# Mutating a nanobody against a LuxR-family regulator

The target is a two-component transcriptional regulator of the LuxR family, from Rhodospirillaceae.

Target sequence: MRVLLADDHSIIRNALKFILQDLEAEVTFEEAREYPSLEDRLAAEGPPLDMVVMDLQMPGYEGLAQIRRIVERAAPTPIAVFSMMEAVEDMRAVLRQGVRAFIPKSTDEALIGTLLKLVAGGGTYVPAQVSGISDCRFPPPLKVVLATDIRTIGEDFDDNPRLSDLTRRQREVLALMSQGLSNLEIGNRLGLNLSTVKTHVTGILKALDAGNRTQAVLMARGLDHG

Starting nanobody, numbered sequentially: QVQLVESGGGLVQPGRSLRLSCAASGYTISSYYMAWYRQAPGKQRELVASIFSNGLPSYADSVKGRFTISRDNGKNTVYLQMNSLKPEDTAVYYCNVYGSDYWGQGTQVTVSS

Modelled complex:
């Protein structure tokens, strides 16, 4: 696997190298510290990249059109954004440019590596607060790629022994949790009130011995045993 | 209903400055990616400057070094400071949330000797 890490902080690039080296038997890294170097690498003839992991706040940032150009120039190589920005509409604006993932830097370290491997394998990740729900009066994102590869969890629920104790309703709720739906969205989809959904989520967390919904989703996929 | 009101336009001589304001009412814009656009007669509306909720700005090449976008989330307002104005900057200027179909009346800026 060949990964380009674009961030102007060496501590971040080194942390990402460590995380991915722990999870992937063979990984090669290339580095960029600024937008011009990132763009030059994508324009040059070179070994194929399996993924680009980029920060937004690097020297040479010129706006969303620059990010779209980077995505287009890298295609079919996925772009994962790894950033301090956590405002929902900022993330939506970036995702509309065609990046495959937006991973806040506040994300649990144990999860970051798993998400990046998902993206390198052709998956997509968006934070739950960005996914699917249009409570905003502004137009929806042009390209919110829902977690089609996360549906693998739903396809194998019967094969996962951790899930054998879940009721049919709990499996349906877990599948929608895995797609990034909020409890309100899950209730609307399944015809359940919010309190009933919360009860199911609590039961799922207890049955899986999970500390939060993200852990429950990863444990169901066999990606987090923590 | 979202309302964005642009103000601060006018007629100025080349080399002068203007400060545009975009005030939002009925809506909190503090977490939104905001932008200034302009439209000259007979031309398509173009992006001039934009700003993330955390204040990270970007600019069109034609205005870099002359224009500054800023925001005051406490006043629910976005600004465009326009220095060293040129006749080519003559346009109606609009403020908007990125990706919105809503457009106000804008504010006219005319740069003429």
């Amino acid at each position: 696997m060949r990964v380009l890490l674009a961030d102007d902080h060496s501590i971040i690039r080194n942390a990402l190298k460590f995380i991915l080296q722990d999870l992937e038997a063979e990984v090669t890294f290339e580095e960029a510290r600024e937008y011009p170097s990132l763009e030059d690498r994508l324009a040059a003839e070179g070994p194929p990249l399996d993924m680009v992991v980029m920060d937004l706040q690097m020297p040479g940032y010129e706006g969303l059109a620059q990010i779209r150009r980077i995505v287009e120039r890298a295609a079919p190589t996925p772009i994962a954004v790894f950033s301090m920005m956590e405002a929902v509409e900022d993330m939506r604006a970036v995702l509309r440019q065609g990046v495959r993932a937006f991973i806040p830097k506040s994300t649990d370290e144990a999860l970051i590596g798993t998400l990046l491997k998902l993206v390198a394998g052709g998956g997509t990740y968006v934070p739950a607060q960005v996914s699917g729900i249009s409570d905003c009066r502004f137009p929806p994102p042009l390209k919110v790629v829902l977690a089609t590869d996360i549906r693998t969890i739903g396809e194998d629920f019967d094969d996962n022994p951790r899930l054998s104790d879940l009721t049919r309703r709990q499996r349906e709720v877990l599948a929608l949790m895995s797609q990034g739906l909020s409890n309100l969205e899950i209730g609307n989809r399944l015809g359940l009130n919010l309190s009933t959904v919360k009860t199911h989520v609590t039961g799922i967390l207890k049955a899986l011995d999970a500390g939060n919904r993200t852990q429950a989703v990863l444990m169901a996929r066999g990606l987090d045993h923590g | 209903q979202v309302q964005l009101v642009e103000s601060g336009g006018g007629l100025v001589q080349p080399g002068r400055s203007l400060r545009l304001s975009c005030a939002a009412s009925g809506y909190t814009i503090s977490s939104y990616y905001m932008a200034w656009y302009r439209q000259a007669p007979g031309k398509q509306r173009e992006l001039v400057a934009s700003i993330f909720s955390n204040g990270l700005p970007s600019y069109a090449d034609s205005v870099k070094g002359r224009f500054t976008i800023s925001r005051d989330n406490g006043k629910n307002t976005v600004y465009l400071q326009m220095n060293s104005l040129k006749p080519e900057d003559t346009a109606v200027y609009y403020c908007n949330v990125y990706g919105s179909d809503y457009w106000g009346q804008g504010t006219q800026v005319t740069v003429s000797s």

All structures and binding changes here come from computational prediction, not from measurement.

## F52I, S53D and L56V

What do F52I, S53D and L56V do in the binder's CDR2?

Result: The mutant ranks far worse than the starting design, which remains the incumbent. Binder F52 originally rests against target Y61, M85, D90 and V94, while binder S53 hydrogen-bonds to target D90 and binder L56 meets target Q57 and Y61. The mutant has no reliable pose. Smaller side chains may loosen the packing, and aspartate may repel target D90.

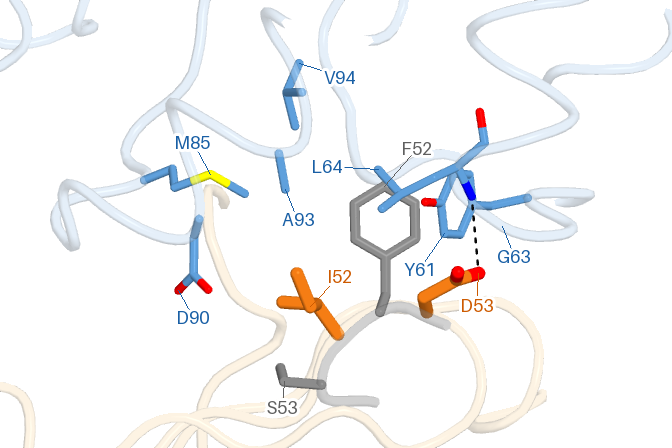
F52I and S53D near target Y61, M85 and D90, with old side chains gray, new ones orange and target residues blue. The close-ups each come from a single predicted structure, whose polar contacts are dashed; a bond that most other predictions lack is treated as absent in the text.

## Y27K, S53G and L56Q

How does the binder fare with Y27K, S53G and L56Q?

Result: The combination is predicted to be very damaging, and its placement is uncertain. Binder Y27 has no consistent contact to lose. Likelier causes are the missing serine hydroxyl beside target D90 and a polar glutamine replacing the leucine against target Y61.

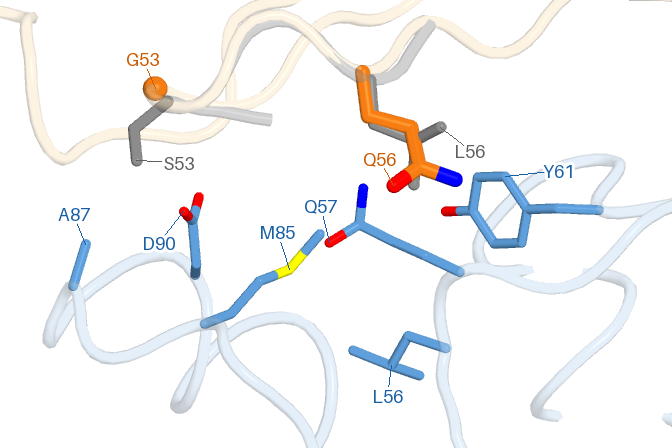
L56Q and S53G, overlaid on the incumbent's pose, near target Q57, Y61 and D90.

## Y27D, S31T and Y33H

What happens when CDR1 takes Y27D, S31T and Y33H?

Result: This mutant comes out behind in the prediction, with no dependable pose. Of the binder residues replaced, only Y33 packs firmly, against target L64 and A93. A smaller, more polar histidine may suit that nonpolar patch poorly, although the mutations are not tested separately.

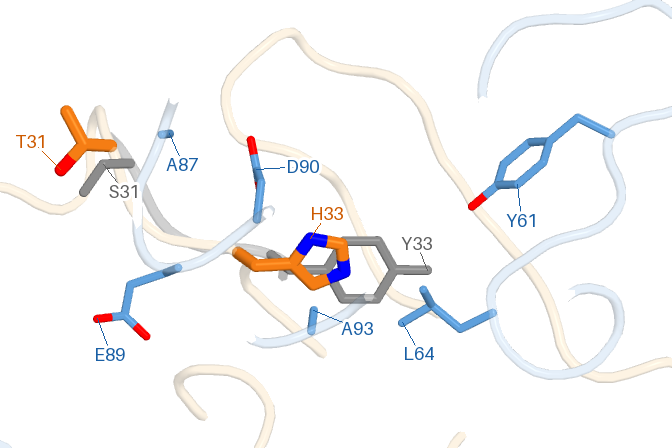
Y33H and S31T with target L64, A87, E89 and A93.

## Y32K

What does Y32K do by itself?

Result: It is computed to be strongly unfavorable. Binder Y32 lies against target E89, where lysine might seem a natural partner, yet the mutant cannot be placed with confidence. In this background, an opposite charge apparently does not make up for the lost ring.

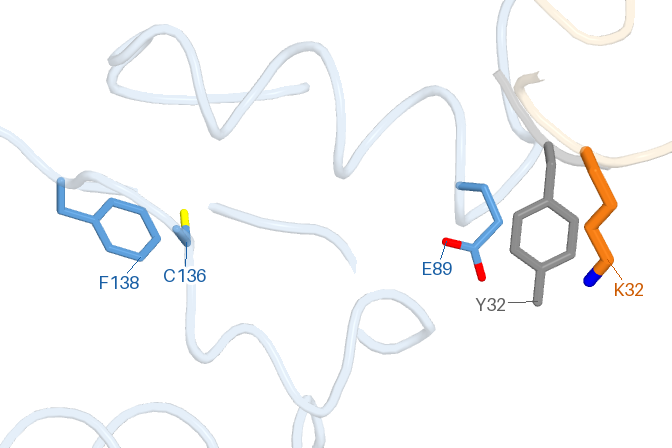
Y32K beside target E89, C136 and F138.

## P57G and S58G

How does CDR2 respond to P57G and S58G?

Result: The pair ranks better and gives a new incumbent. Before and after, these positions only graze the target's Y61–G63 loop. The gains appear nearby: binder Y59 forms a backbone-to-backbone hydrogen bond with target E62, and binder K64 packs against that glutamate. Flexible glycines may let the chain settle closer, even though binder D61 also brings a like charge near target E62.

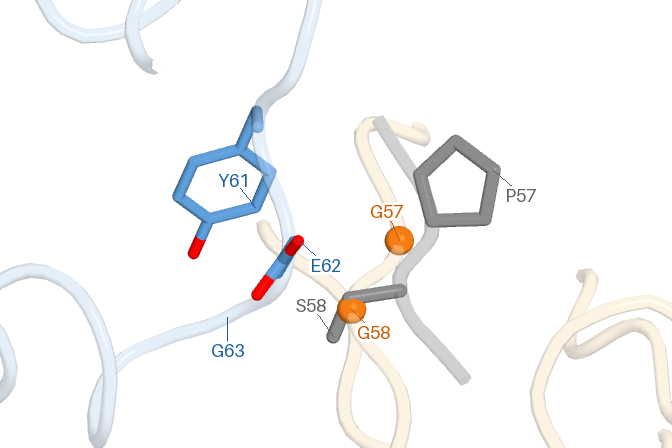
P57G and S58G alongside target Y61, E62 and G63.

## F52A and Y98I

What follows from F52A in CDR2 and Y98I in CDR3?

Result: Together they are predicted to be very harmful, and no trustworthy pose emerges. Alanine removes the ring that contacts target L56, Y61, M85, D90 and V94. Isoleucine replaces a tyrosine that covers target L64 and A93 and hydrogen-bonds to target Q97. Either loss could explain the drop.

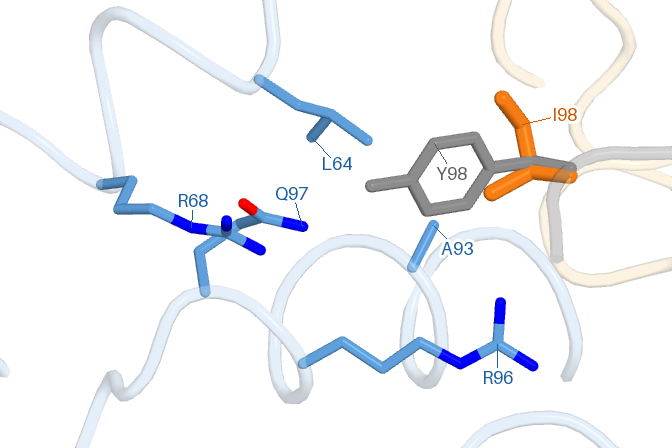
Y98I, overlaid on the incumbent's pose, near target L64, A93, R96 and Q97.

## Y32K, Y33F and Y59R

How does Y32K fare when joined by Y33F and Y59R?

Result: The mutant comes out ahead in the prediction, and all three mutations enter the incumbent. Binder F33 keeps the contacts with target L64 and A93 and adds target E89 and D90. Binder K32 still meets target E89, and binder R59 retains the backbone bond to target E62, while packing against target F138 disappears. Shedding the hydroxyl may seat the ring at 33 better, but no single mutation can take the credit. The effect of Y32K seems to depend on its surroundings.

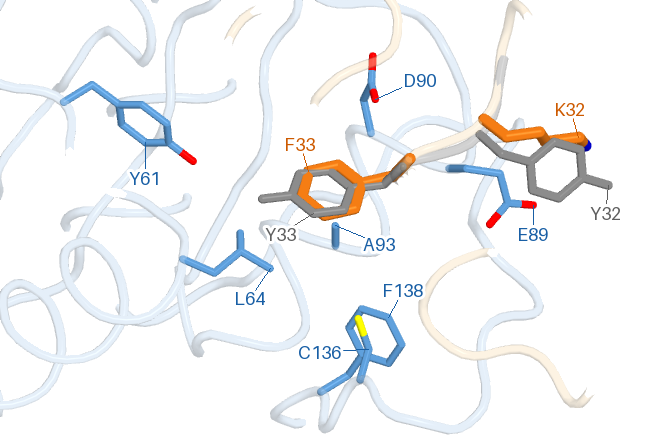
Y33F and Y32K with target L64, E89, D90, A93 and F138.

## L56N and G58H

Where do L56N and G58H leave the binder?

Result: It ranks far worse, and its pose is unresolved. In the incumbent, binder L56 leans on target Q57, Y61 and M85, a largely nonpolar surface that asparagine probably covers poorly. Histidine may also crowd the target's Y61–G63 loop.

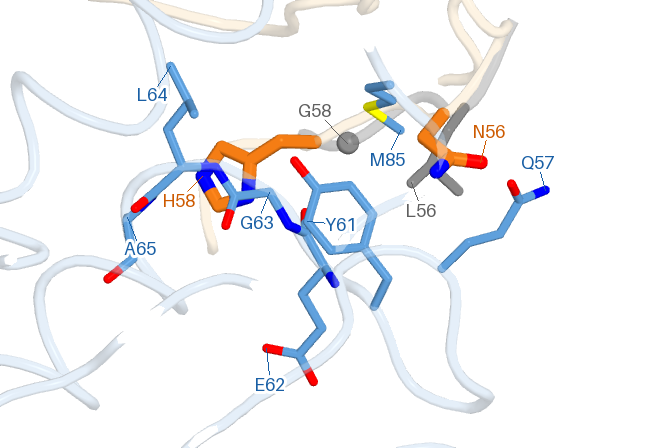
L56N and G58H, overlaid on the incumbent's pose, near target Q57, Y61, E62 and M85.

## G57Y and R59W

What is the effect of two aromatic mutations, G57Y and R59W?

Result: They are computed to be unfavorable. Binder Y57 only brushes target Y61, as glycine does, while binder W59 keeps the backbone bond to target E62 and adds packing there. These contacts do not explain the decline.

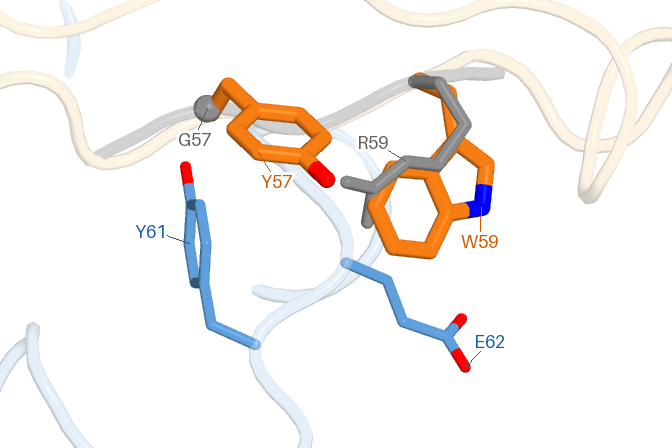
R59W and G57Y beside target Y61 and E62.

## R59K and G99W

How do R59K and G99W compare with the incumbent?

Result: The mutant comes out far behind in the prediction. Binder K59 preserves the backbone bond to target E62, and binder W99 presses against target R96, which glycine hardly reaches. The added contact brings no overall benefit, and the cause of the drop is unclear.

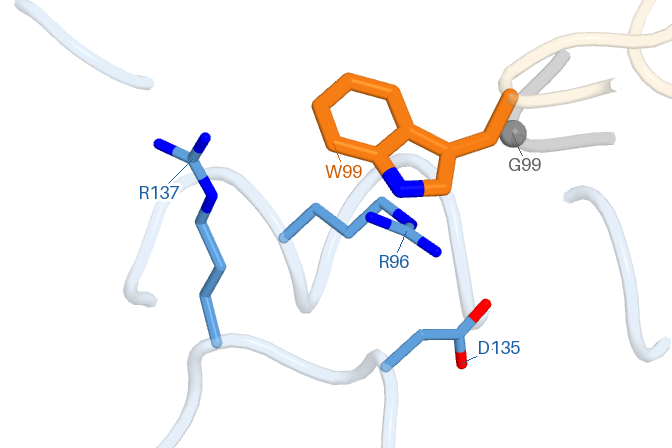
G99W with target R96, D135 and R137.

## G99V

What does G99V alone do in CDR3?

Result: It is predicted to be advantageous and joins the incumbent. Where glycine only skims target R96, valine packs against target E89 and R92. Its neighbors gain hydrogen bonds too, from the backbone of binder Y98 to target R96 and from binder S100 to target E89. A compact, branched side chain may steady CDR3 against this helix.

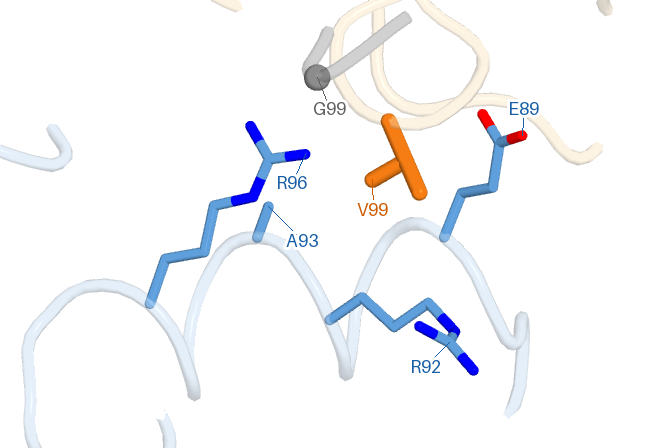
G99V among target E89, R92, A93 and R96.

## L56Y and R59P

What comes of pairing L56Y with R59P?

Result: The pair is predicted to be highly damaging and yields no reliable pose. Tyrosine may be too bulky for leucine's place against target Q57, Y61 and M85. Proline restricts the backbone and lacks an amide hydrogen, so it could disrupt the bond to target E62.

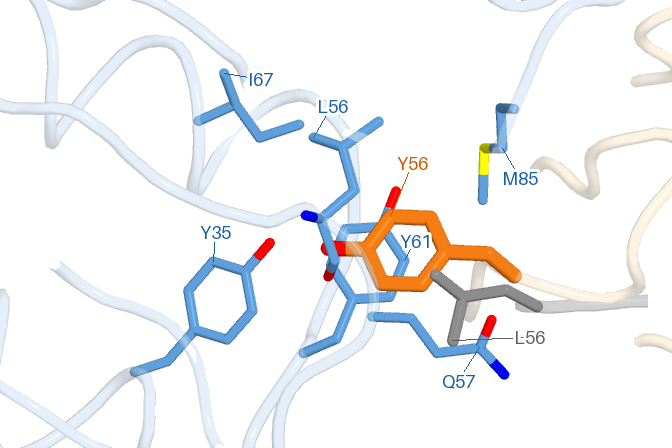
L56Y, overlaid on the incumbent's pose, near target Q57, Y61 and M85.

## S50A

What happens when S50A removes a single hydroxyl?

Result: The mutant ranks far worse, and its position on the target becomes uncertain. Binder S50 makes only glancing contact with target L64, so the interface offers little explanation. The hydroxyl might instead support the nanobody's own structure.

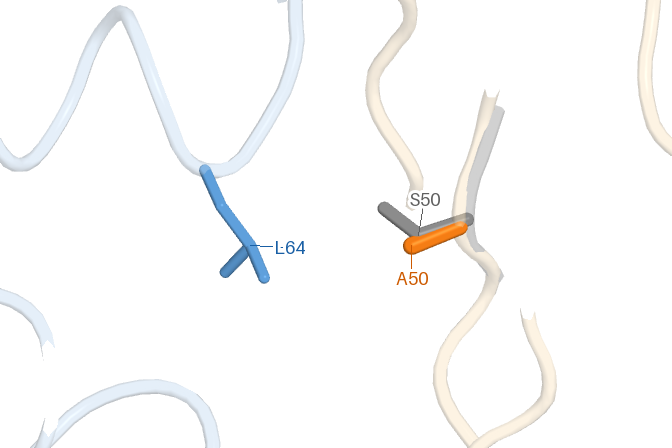
S50A, overlaid on the incumbent's pose, beside target L64.

## S31N and F33W

How does CDR1 respond to S31N and F33W?

Result: The change is computed to be very unfavorable, with no convincing pose. Binder S31 scarcely reaches target A87 and E89, whereas binder F33 sits among target L64, E89, D90 and A93. Tryptophan may overfill that site, though S31N could contribute.

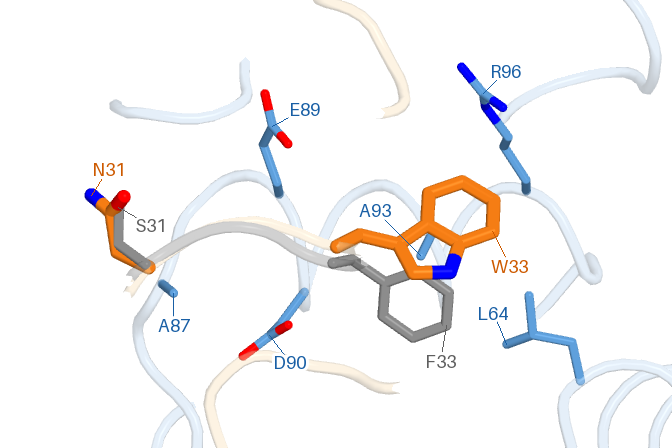
F33W and S31N, overlaid on the incumbent's pose, near target L64, E89, D90 and A93.

## S31W and R59L

What do the more hydrophobic S31W and R59L bring?

Result: They are predicted to be very harmful. Binder W31 merely grazes target A87, and binder L59 keeps the backbone bond to target E62. Elsewhere, binder F52 loses contact with target L56, binder Y98 loses its backbone bond to target R96, and binder V99 leaves target R92. This suggests a shift across the interface.

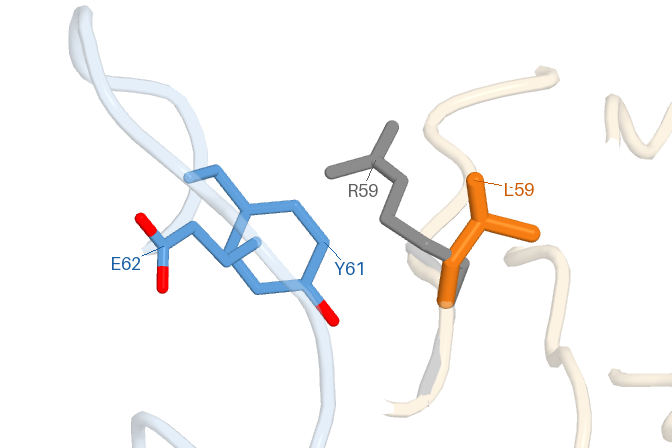
R59L next to target Y61 and E62.

## Y27K and N54Y

How does the binder fare with Y27K and N54Y?

Result: It comes out far behind in the prediction. Binder K27 has no stable contact, and position 54 trades a hydrogen bond to target Q57 for packing against target M85. Binder D61 gains a salt bridge to target R69, but binder Y98 loses its backbone bond to target R96, and binder V99 parts from target E89 and R92. The losses appear to outweigh the gains.

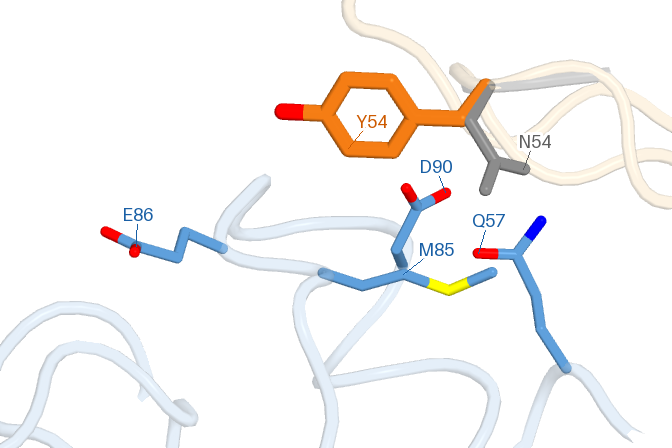
N54Y with target Q57, M85, E86 and D90.

## What does this target want from a binder?

The best design carries Y32K, Y33F, P57G, S58G, Y59R and G99V. It ranks far better than the start, and its interface is predicted with confidence.

Final sequence: QVQLVESGGGLVQPGRSLRLSCAASGYTISSKFMAWYRQAPGKQRELVASIFSNGLGGRADSVKGRFTISRDNGKNTVYLQMNSLKPEDTAVYYCNVYVSDYWGQGTQVTVSS

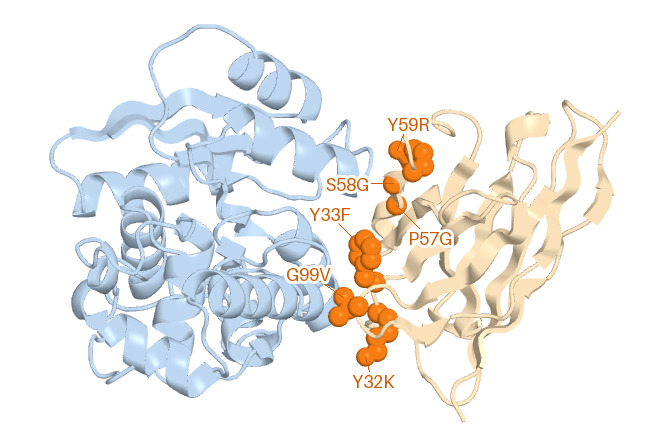
The final complex, with the target pale blue, the binder pale orange and side chains that differ from the start as orange spheres.

The predictions favor an aromatic and aliphatic core. Binder F33 and Y98 cover target L64 and A93, binder F52 and L56 cover target Y61 and M85, and a compact V99 meets target E89 and R92.

Around that core, they favor small polar side chains, with binder S53, N54 and S100 hydrogen-bonding to target D90, Q57 and E89, respectively. Binder lysines K32 and K64 add salt bridges to target E89 and E62. Glycines at binder positions 57 and 58 accompany a backbone bond from position 59 to target E62, which several side chains can maintain.

The predictions disfavor alanine at binder position 50, and Y32K alone in the starting design. Combined mutations also argue, less directly, against shrinking F52 or Y98, replacing S53 or L56, putting proline at 59, or placing bulkier rings at 31, 33, 54 or 99.